Interviewer: What is the target?

Designer: It is a DUF4296 domain-containing protein from Arenibacter, possibly just one domain of it. The binder is an antibody Fv, with a heavy chain (HC) and a light chain (LC), each numbered sequentially.

Interviewer: The target sequence is: MKKYLVAFSMVFMFSCGQKKVIEKPANLIPEKEMSDILYDVAILNAAKAINTSILQEQEIDPMAYIYAKYEIDSLQFVKSDAYYASIPLIYENIYTSVETRLVEAQKVIDDEKLKKKEEDSNKSKESLKKATNK

The starting design is: VH: EVQLQQFGAELVKPGASVKISCKASGYTFTNLLLDWVKQSHGKSLEWIGDILLELGIAVYNQKFKGKATLTVDKSSSTAYMELRSLTSEDTAIYYCARGIKGRLDHWGQGTSVTVSS VL: DIVMTQSPSSLSVSAGEKVTMSCKSSQSLESFSSGDNRLAWYQQKPGQPPKLLISGVSNRASGVPDRFTGSGSGTDFTLTISSVQAEDLAVYYCQNNVLINVTFGAGTKLELK

Backbone model:
Amino acid sequence: MKKYLVAFSMVFMFSCGQKKVIEKPANLIPEKEMSDILYDVAILNAAKAINTSILQEQEIDPMAYIYAKYEIDSLQFVKSDAYYASIPLIYENIYTSVETRLVEAQKVIDDEKLKKKEEDSNKSKESLKKATNK
Amino acid sequence: EVQLQQFGAELVKPGASVKISCKASGYTFTNLLLDWVKQSHGKSLEWIGDILLELGIAVYNQKFKGKATLTVDKSSSTAYMELRSLTSEDTAIYYCARGIKGRLDHWGQGTSVTVSS
Amino acid sequence: DIVMTQSPSSLSVSAGEKVTMSCKSSQSLESFSSGDNRLAWYQQKPGQPPKLLISGVSNRASGVPDRFTGSGSGTDFTLTISSVQAEDLAVYYCQNNVLINVTFGAGTKLELK
Repeated sequence: MKKYLVAFSMVFMFSCGQKKVIEKPANLIPEKEMSDILYDVAILNAAKAINTSILQEQEIDPMAYIYAKYEIDSLQFVKSDAYYASIPLIYENIYTSVETRLVEAQKVIDDEKLKKKEEDSNKSKESLKKATNK
Repeated sequence: EVQLQQFGAELVKPGASVKISCKASGYTFTNLLLDWVKQSHGKSLEWIGDILLELGIAVYNQKFKGKATLTVDKSSSTAYMELRSLTSEDTAIYYCARGIKGRLDHWGQGTSVTVSS
Repeated sequence: DIVMTQSPSSLSVSAGEKVTMSCKSSQSLESFSSGDNRLAWYQQKPGQPPKLLISGVSNRASGVPDRFTGSGSGTDFTLTISSVQAEDLAVYYCQNNVLINVTFGAGTKLELK
């Protein structure tokens, strides 16, 4: 009886302690694809690859680019986000994955700057070497 | 089935600009995303950027921002790429392709651009 | 940029032989992909545009023969042709397809003896 009371309490706690669970959309964006979408949104915003001033003047939502790329619509995206947000552990995993990818993307950029700096330094050393050999 | 029409060749002088076209047909949805790819002789493929045909939202590879300008004419289902301040390094075949989920599944035949004095 | 390194640069084989070619990324693509569409393979025959062969590391595009197999994870990816046909003469390119860091490998040229 103790075993069933604990199990019943856990089920009852889930039932009583939960807000109304958002229904899983029929066209739920897969968790992995959702992570890809959110990464791409973050990169577009950070890299300033879009001409933001023109889009703001014409009130064009740059998310339309993302929807086309992934063959989704805004309702599908909003409902999928709401569903994942209702499950905190899954939502945290999605955003942790995105953050990890952004850190790695920044590392790639930093490594390229270091490589260029080393190339420029090598050119300076070669120029100095030639000047000292006059 | 998506079809992408490009025209064959442009011979241009250094310092000039060229505008090449990609006409899309055979599609049934309004969210056509068209990518542009450069292929220099003896070199690999380089992604230039893409553009959403319906709204003209363009995303650029940073290396080509300032060199390439992407535009659309929705009424004719045509995307354009203008390359400016041409040098011999711009001599290449330029492809348009349909972009979807990070892949390029339909390609035009390419436009050859030759920059020669 | 994520550097995609392909090896070998060229292969010369007889029809019917198994061919394996390598694509290595300078950074793990698992970090840039949820196990989806971050790595693709393209075939470019002489005088033609590239053609999509494989997406998502291992998913063959429509109409691609099953002799073409993609595999790999992390930084190491492989395209295998189990029994090379004369029509497979081409350059093969790998691509990372992360939005801002879209880059291609230098290609592996497949030639038939």

What is the site like?

Designer: It is mostly helical, with some loops. Target I43, L44, I50, L55, I60 and Y65 offer hydrophobic surface, alongside charged residues such as D36, K69 and E71. The structures are computed, and every effect on binding comes from a calculated assessment of the interface rather than an experiment.

Interviewer: The first candidate carries HC F29→R in CDR-H1, HC L52→D in CDR-H2 and LC G35→L in CDR-L1. How does it fare?

Designer: Predicted binding is far weaker than for the starting design, and the binder cannot be placed reliably. HC L52 originally rests against target A64, while HC F29 and LC G35 only graze target E71 and K32. An aspartate beside a nonpolar alanine could be costly, but any of these edits might be responsible.

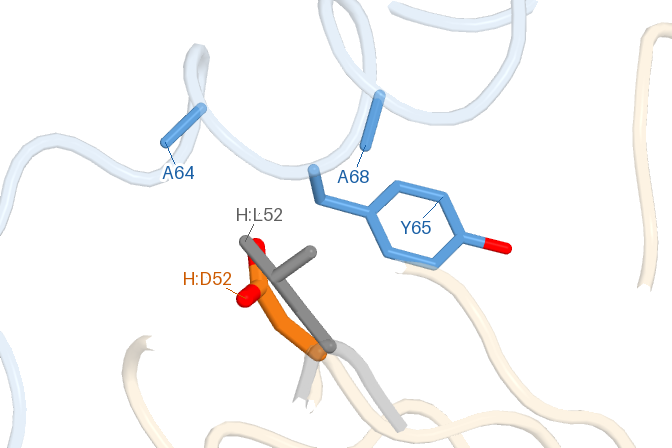
HC L52→D, overlaid on the earlier pose near target A64, Y65 and A68, with the old side chain gray, the new one orange and target residues blue. Only one of the repeated predictions is pictured each time, with dashes for its possible hydrogen bonds; the text follows the consensus of the predictions, so the two can differ.

Interviewer: What about HC L55→V in CDR-H2, LC Q27→F in CDR-L1 and LC L99→Q in CDR-L3?

Designer: Predicted binding is essentially unchanged, so the start remains the running best. The valine keeps the leucine's contact with target I60. LC F27 settles against target V108, which the glutamine only brushed, while LC 99 trades faint contacts with target D40 and K69 for faint ones around Y39. HC R98 also gains a salt bridge to target E71, with no net benefit evident.

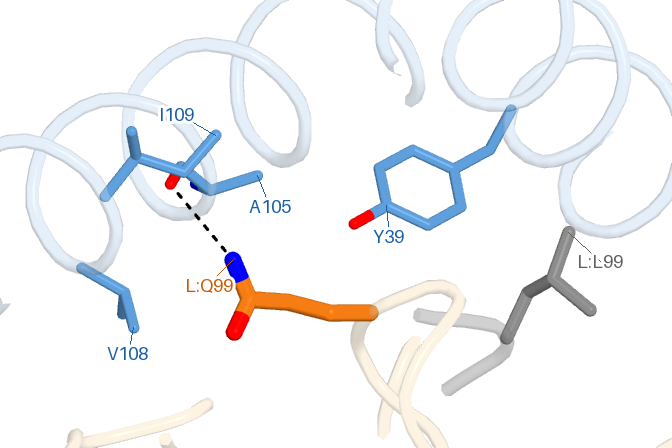
LC L99→Q beside target Y39, A105, V108 and I109, with the old binder overlaid on the new pose.

Interviewer: And LC F32→Y and S33→G in CDR-L1, with LC L99→S?

Designer: Together they are expected to neither help nor hurt, and none is kept. The LC 32 ring moves from target E104 to S97 and T100. The small residues at LC 33 and 99 make no lasting contact, but their predecessors made little, so there was probably little to lose.

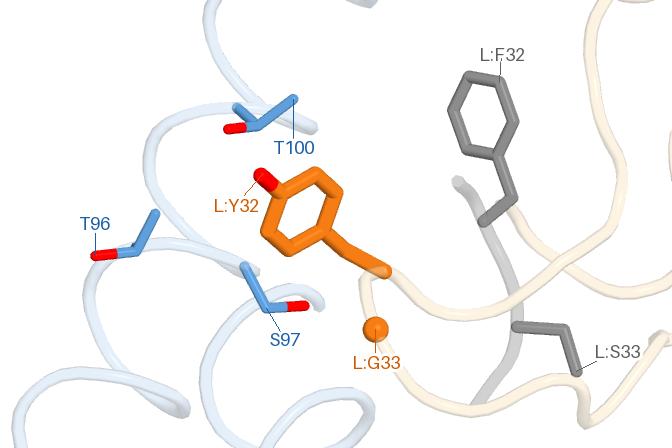
LC F32→Y and S33→G near target T96, S97 and T100, with the old binder overlaid on the new pose.

Interviewer: What happens with HC K101→R in CDR-H3, plus LC S33→P and L99→F?

Designer: This set is predicted to boost binding and becomes the running best. Like the lysine, HC R101 lies against target Y70 and makes a backbone hydrogen bond with K69. It adds salt bridges to target E33 and E71 and a hydrogen bond to the Y70 backbone. Arginine's broad charged tip suits such an acidic spot, and HC R98 pairs with target E71 too.

LC P33 only skims target N93 and S97, and LC F99 skims Y39. The arginine is thus the likeliest contributor, though it is not tested alone.

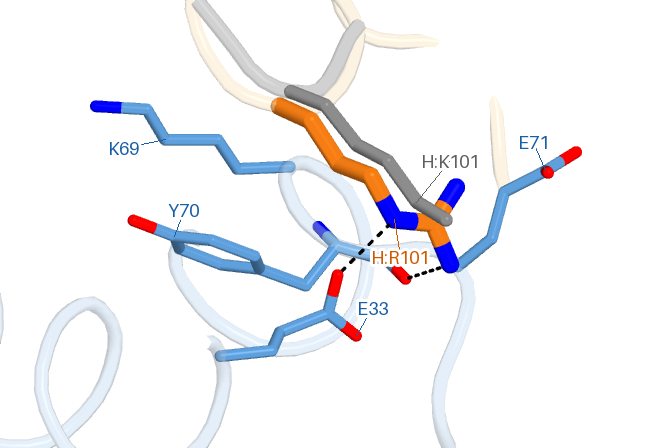
HC K101→R among target E33, K69, Y70 and E71.

Interviewer: From there, what do HC A58→Y in CDR-H2 and LC V98→I in CDR-L3 do?

Designer: They are expected to hurt badly, leaving no dependable pose. In the running best, the HC A58 backbone hydrogen-bonds to target N51, and LC V98 lightly meets target Y39. Both edits add bulk, so crowding is one possible cause.

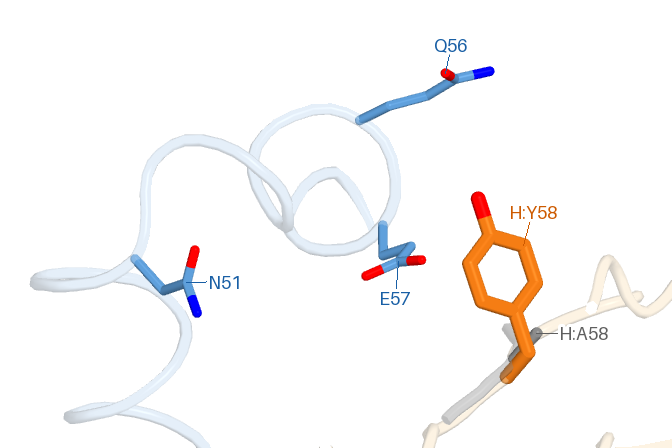
HC A58→Y near target N51, Q56 and E57.

Interviewer: How about HC N31→M and L33→M, both in CDR-H1?

Designer: This candidate is expected to be a much weaker binder, and its placement is uncertain. HC N31 is marginal, beside target A68, but HC L33 sits against target Y65 and K69. Flexible methionine may fill that space less well than a branched side chain, although the pair cannot be separated.

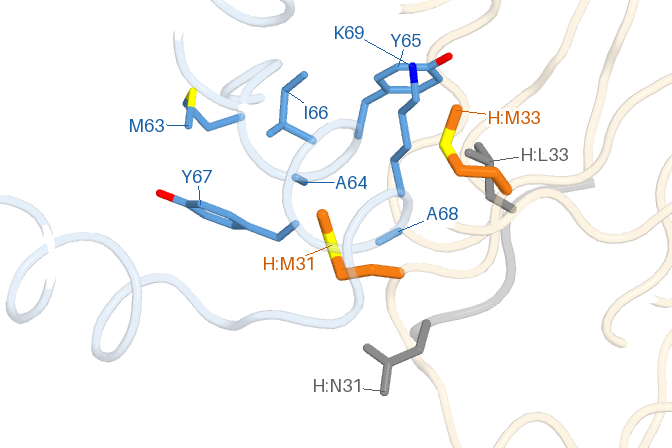
HC L33→M and N31→M, overlaid on the earlier pose along target M63 to K69.

Interviewer: And HC A58→Q with LC R38→D in CDR-L1?

Designer: Predicted binding stays about level, so the running best stands. LC R38 has a salt bridge to target D40 and a hydrogen bond to Y70, but lies near the positive K69 and R101. The aspartate pairs with target K32 instead, while approaching the negative D36. Either charge meets both attraction and repulsion here, which may explain the tie. Meanwhile, the HC 56, 58 and 60 backbones lose their hydrogen bonds to target N51 and A49.

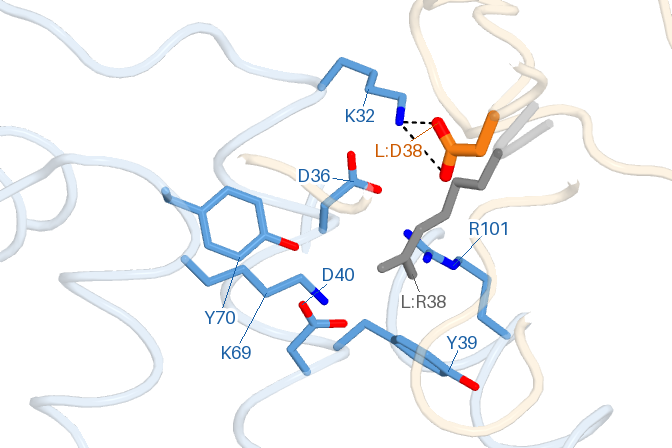
LC R38→D amid target K32, D36, D40, K69, Y70 and R101.

Interviewer: What comes of HC G56→E in CDR-H2 and LC S34→R in CDR-L1?

Designer: They are predicted to diminish binding sharply, with no trustworthy arrangement emerging. The HC G56 backbone hydrogen-bonds to target N51, perhaps using a shape that glycine adopts most easily. LC S34 just reaches target K32, which could repel an arginine. Both explanations are tentative.

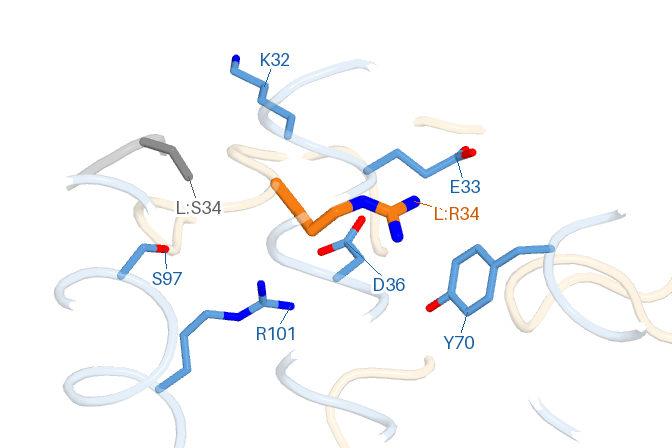
LC S34→R, overlaid on the earlier pose near target K32, E33, D36 and R101.

Interviewer: What about LC F32→Y again, now with LC I100→L in CDR-L3?

Designer: Predicted binding is stronger, and both edits join the running best. LC F32 only grazed target S97. The tyrosine nestles among target E31, K32, S35, N93 and I94 and hydrogen-bonds to E31, fitting a partly polar patch. LC L100 keeps the isoleucine's contact with target I43.

The tyrosine looks the more important, but it brought no gain in the earlier combination, where it sat elsewhere. Its value may depend on neighbors such as LC P33.

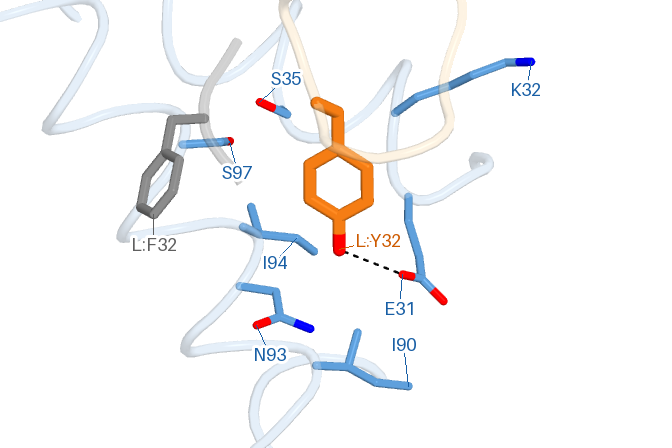
LC F32→Y near target E31, K32, S35, N93 and I94, with the old binder overlaid on the new pose.

Interviewer: Then HC I100→M in CDR-H3, with LC Y32→R?

Designer: A far weaker binder is expected, with no convincing pose. HC I100 lies against target E71, and LC Y32 fills the patch just described. Arginine removes the ring and might be repelled by target K32, but the methionine could also be at fault.

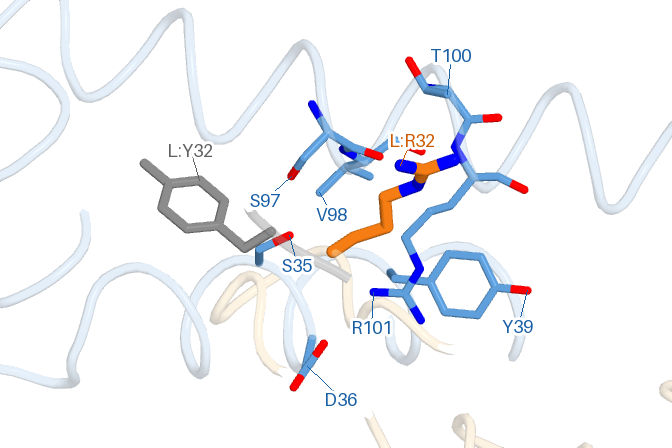
LC Y32→R, overlaid on the earlier pose near target S35, D36, Y39, S97 and R101.

Interviewer: How do HC D50→I and L52→V in CDR-H2 fare with HC G102→V in CDR-H3?

Designer: Predicted binding is much weaker, and the model cannot settle on a complex. Isoleucine cannot reproduce the side-chain hydrogen bonding available to HC D50, which bonds to target Y65. Valine has less reach than HC L52 toward target A64 and A68, and it adds bulk at HC 102, beside target K69. Any of these could matter.

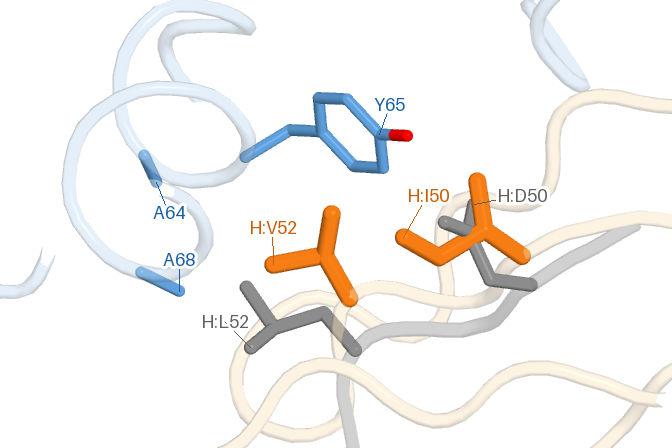
HC L52→V and D50→I, overlaid on the earlier pose near target A64, Y65 and A68.

Interviewer: And HC L33→I with LC F99→N?

Designer: The pair is expected to hurt, and it is not kept. In the running best, LC F99 now lies against target D40, I43, L44 and Y65. Asparagine exchanges that largely hydrophobic contact for a hydrogen bond to target Y39. HC I33 retains target Y65 and K69 and adds A68, so I suspect the lost ring. The pose also shifts, and HC R98 loses its salt bridge to target E71.

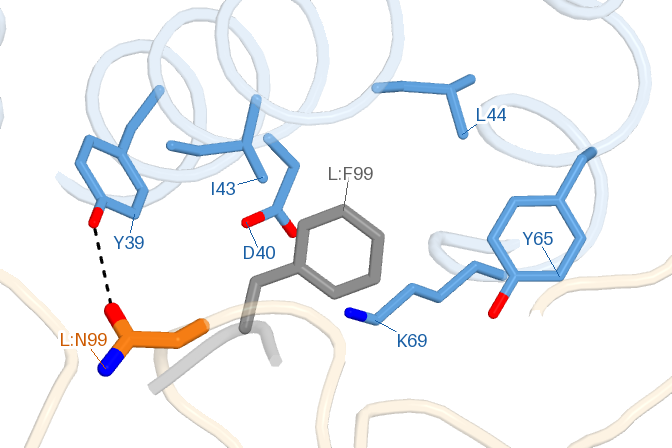
LC F99→N near target Y39, D40, I43, L44 and Y65.

Interviewer: What of HC N31→T, with LC S31→T and R38→K in CDR-L1?

Designer: They are predicted to diminish binding. The binder adopts a different pose, in which none of the new residues holds a steady contact. HC N31 contributed little, but LC S31 hydrogen-bonded to target S35 and D36, and LC R38 formed a salt bridge with target D36. These conservative swaps may disturb that polar network, though the changed pose obscures the cause.

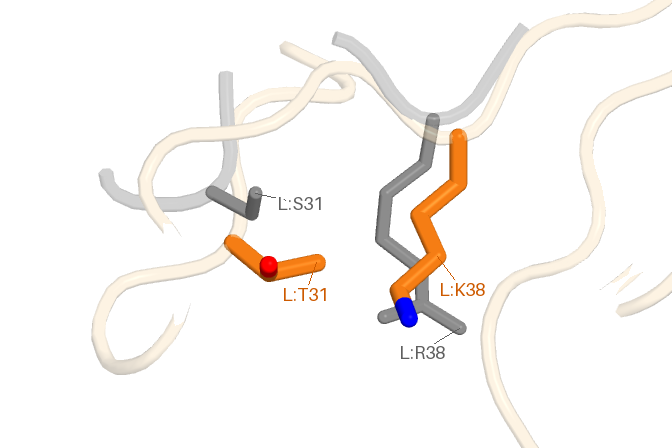
LC R38→K and S31→T, with the old binder overlaid on the new pose and no target residue close enough to draw.

Interviewer: And HC L33→I with HC I100→V?

Designer: Predicted binding hardly moves, so neither is kept. HC I33 again adds target A68 to Y65 and K69, and HC V100 still meets target E71. Both positions seem to tolerate these branched substitutes, which strengthens the suspicion that LC F99→N caused the earlier decline.

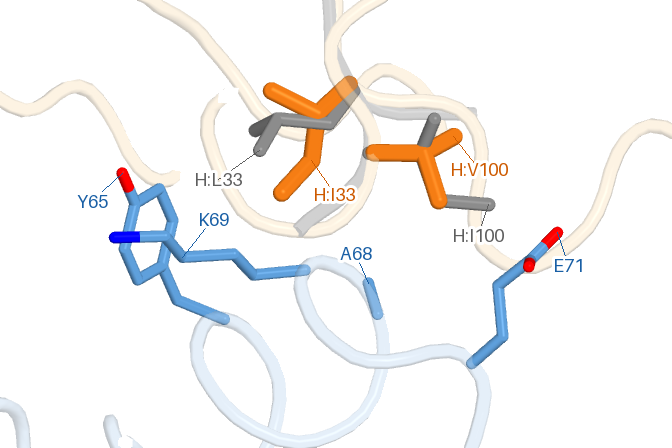
HC L33→I and I100→V beside target Y65, A68, K69 and E71.

Interviewer: Which design is best overall?

Designer: The one carrying HC K101→R and LC F32→Y, S33→P, L99→F and I100→L. It is expected to be a far stronger binder than the start, with moderate confidence in the modelled interface.

Its sequence is: VH: EVQLQQFGAELVKPGASVKISCKASGYTFTNLLLDWVKQSHGKSLEWIGDILLELGIAVYNQKFKGKATLTVDKSSSTAYMELRSLTSEDTAIYYCARGIRGRLDHWGQGTSVTVSS VL: DIVMTQSPSSLSVSAGEKVTMSCKSSQSLESYPSGDNRLAWYQQKPGQPPKLLISGVSNRASGVPDRFTGSGSGTDFTLTISSVQAEDLAVYYCQNNVFLNVTFGAGTKLELK

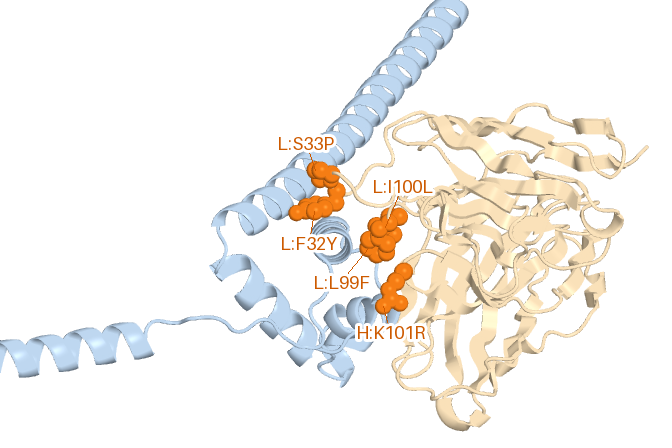
The whole final complex, with the target pale blue, the binder pale orange and side chains that differ from the start as orange spheres.

Interviewer: So what does this target want from a binder?

Designer: The predictions favor hydrophobic cover around target I43, L44, I50 and Y65, from LC F99 and L100 and branched side chains at HC 33, 57 and 59. They also favor HC D50 hydrogen-bonding to target Y65, arginines at HC 98 and 101 facing the acidic patch of target E33 and E71, and LC Y32 reaching target E31. LC S31 and R38 hold target D36.

They argue against a small polar residue at LC 99 once the ring is seated, added charge at HC 52, HC 56, LC 32 or LC 34, an aromatic at HC 58, and methionine at HC 33 or 100. Each of these appears only alongside other edits, so the warnings are provisional.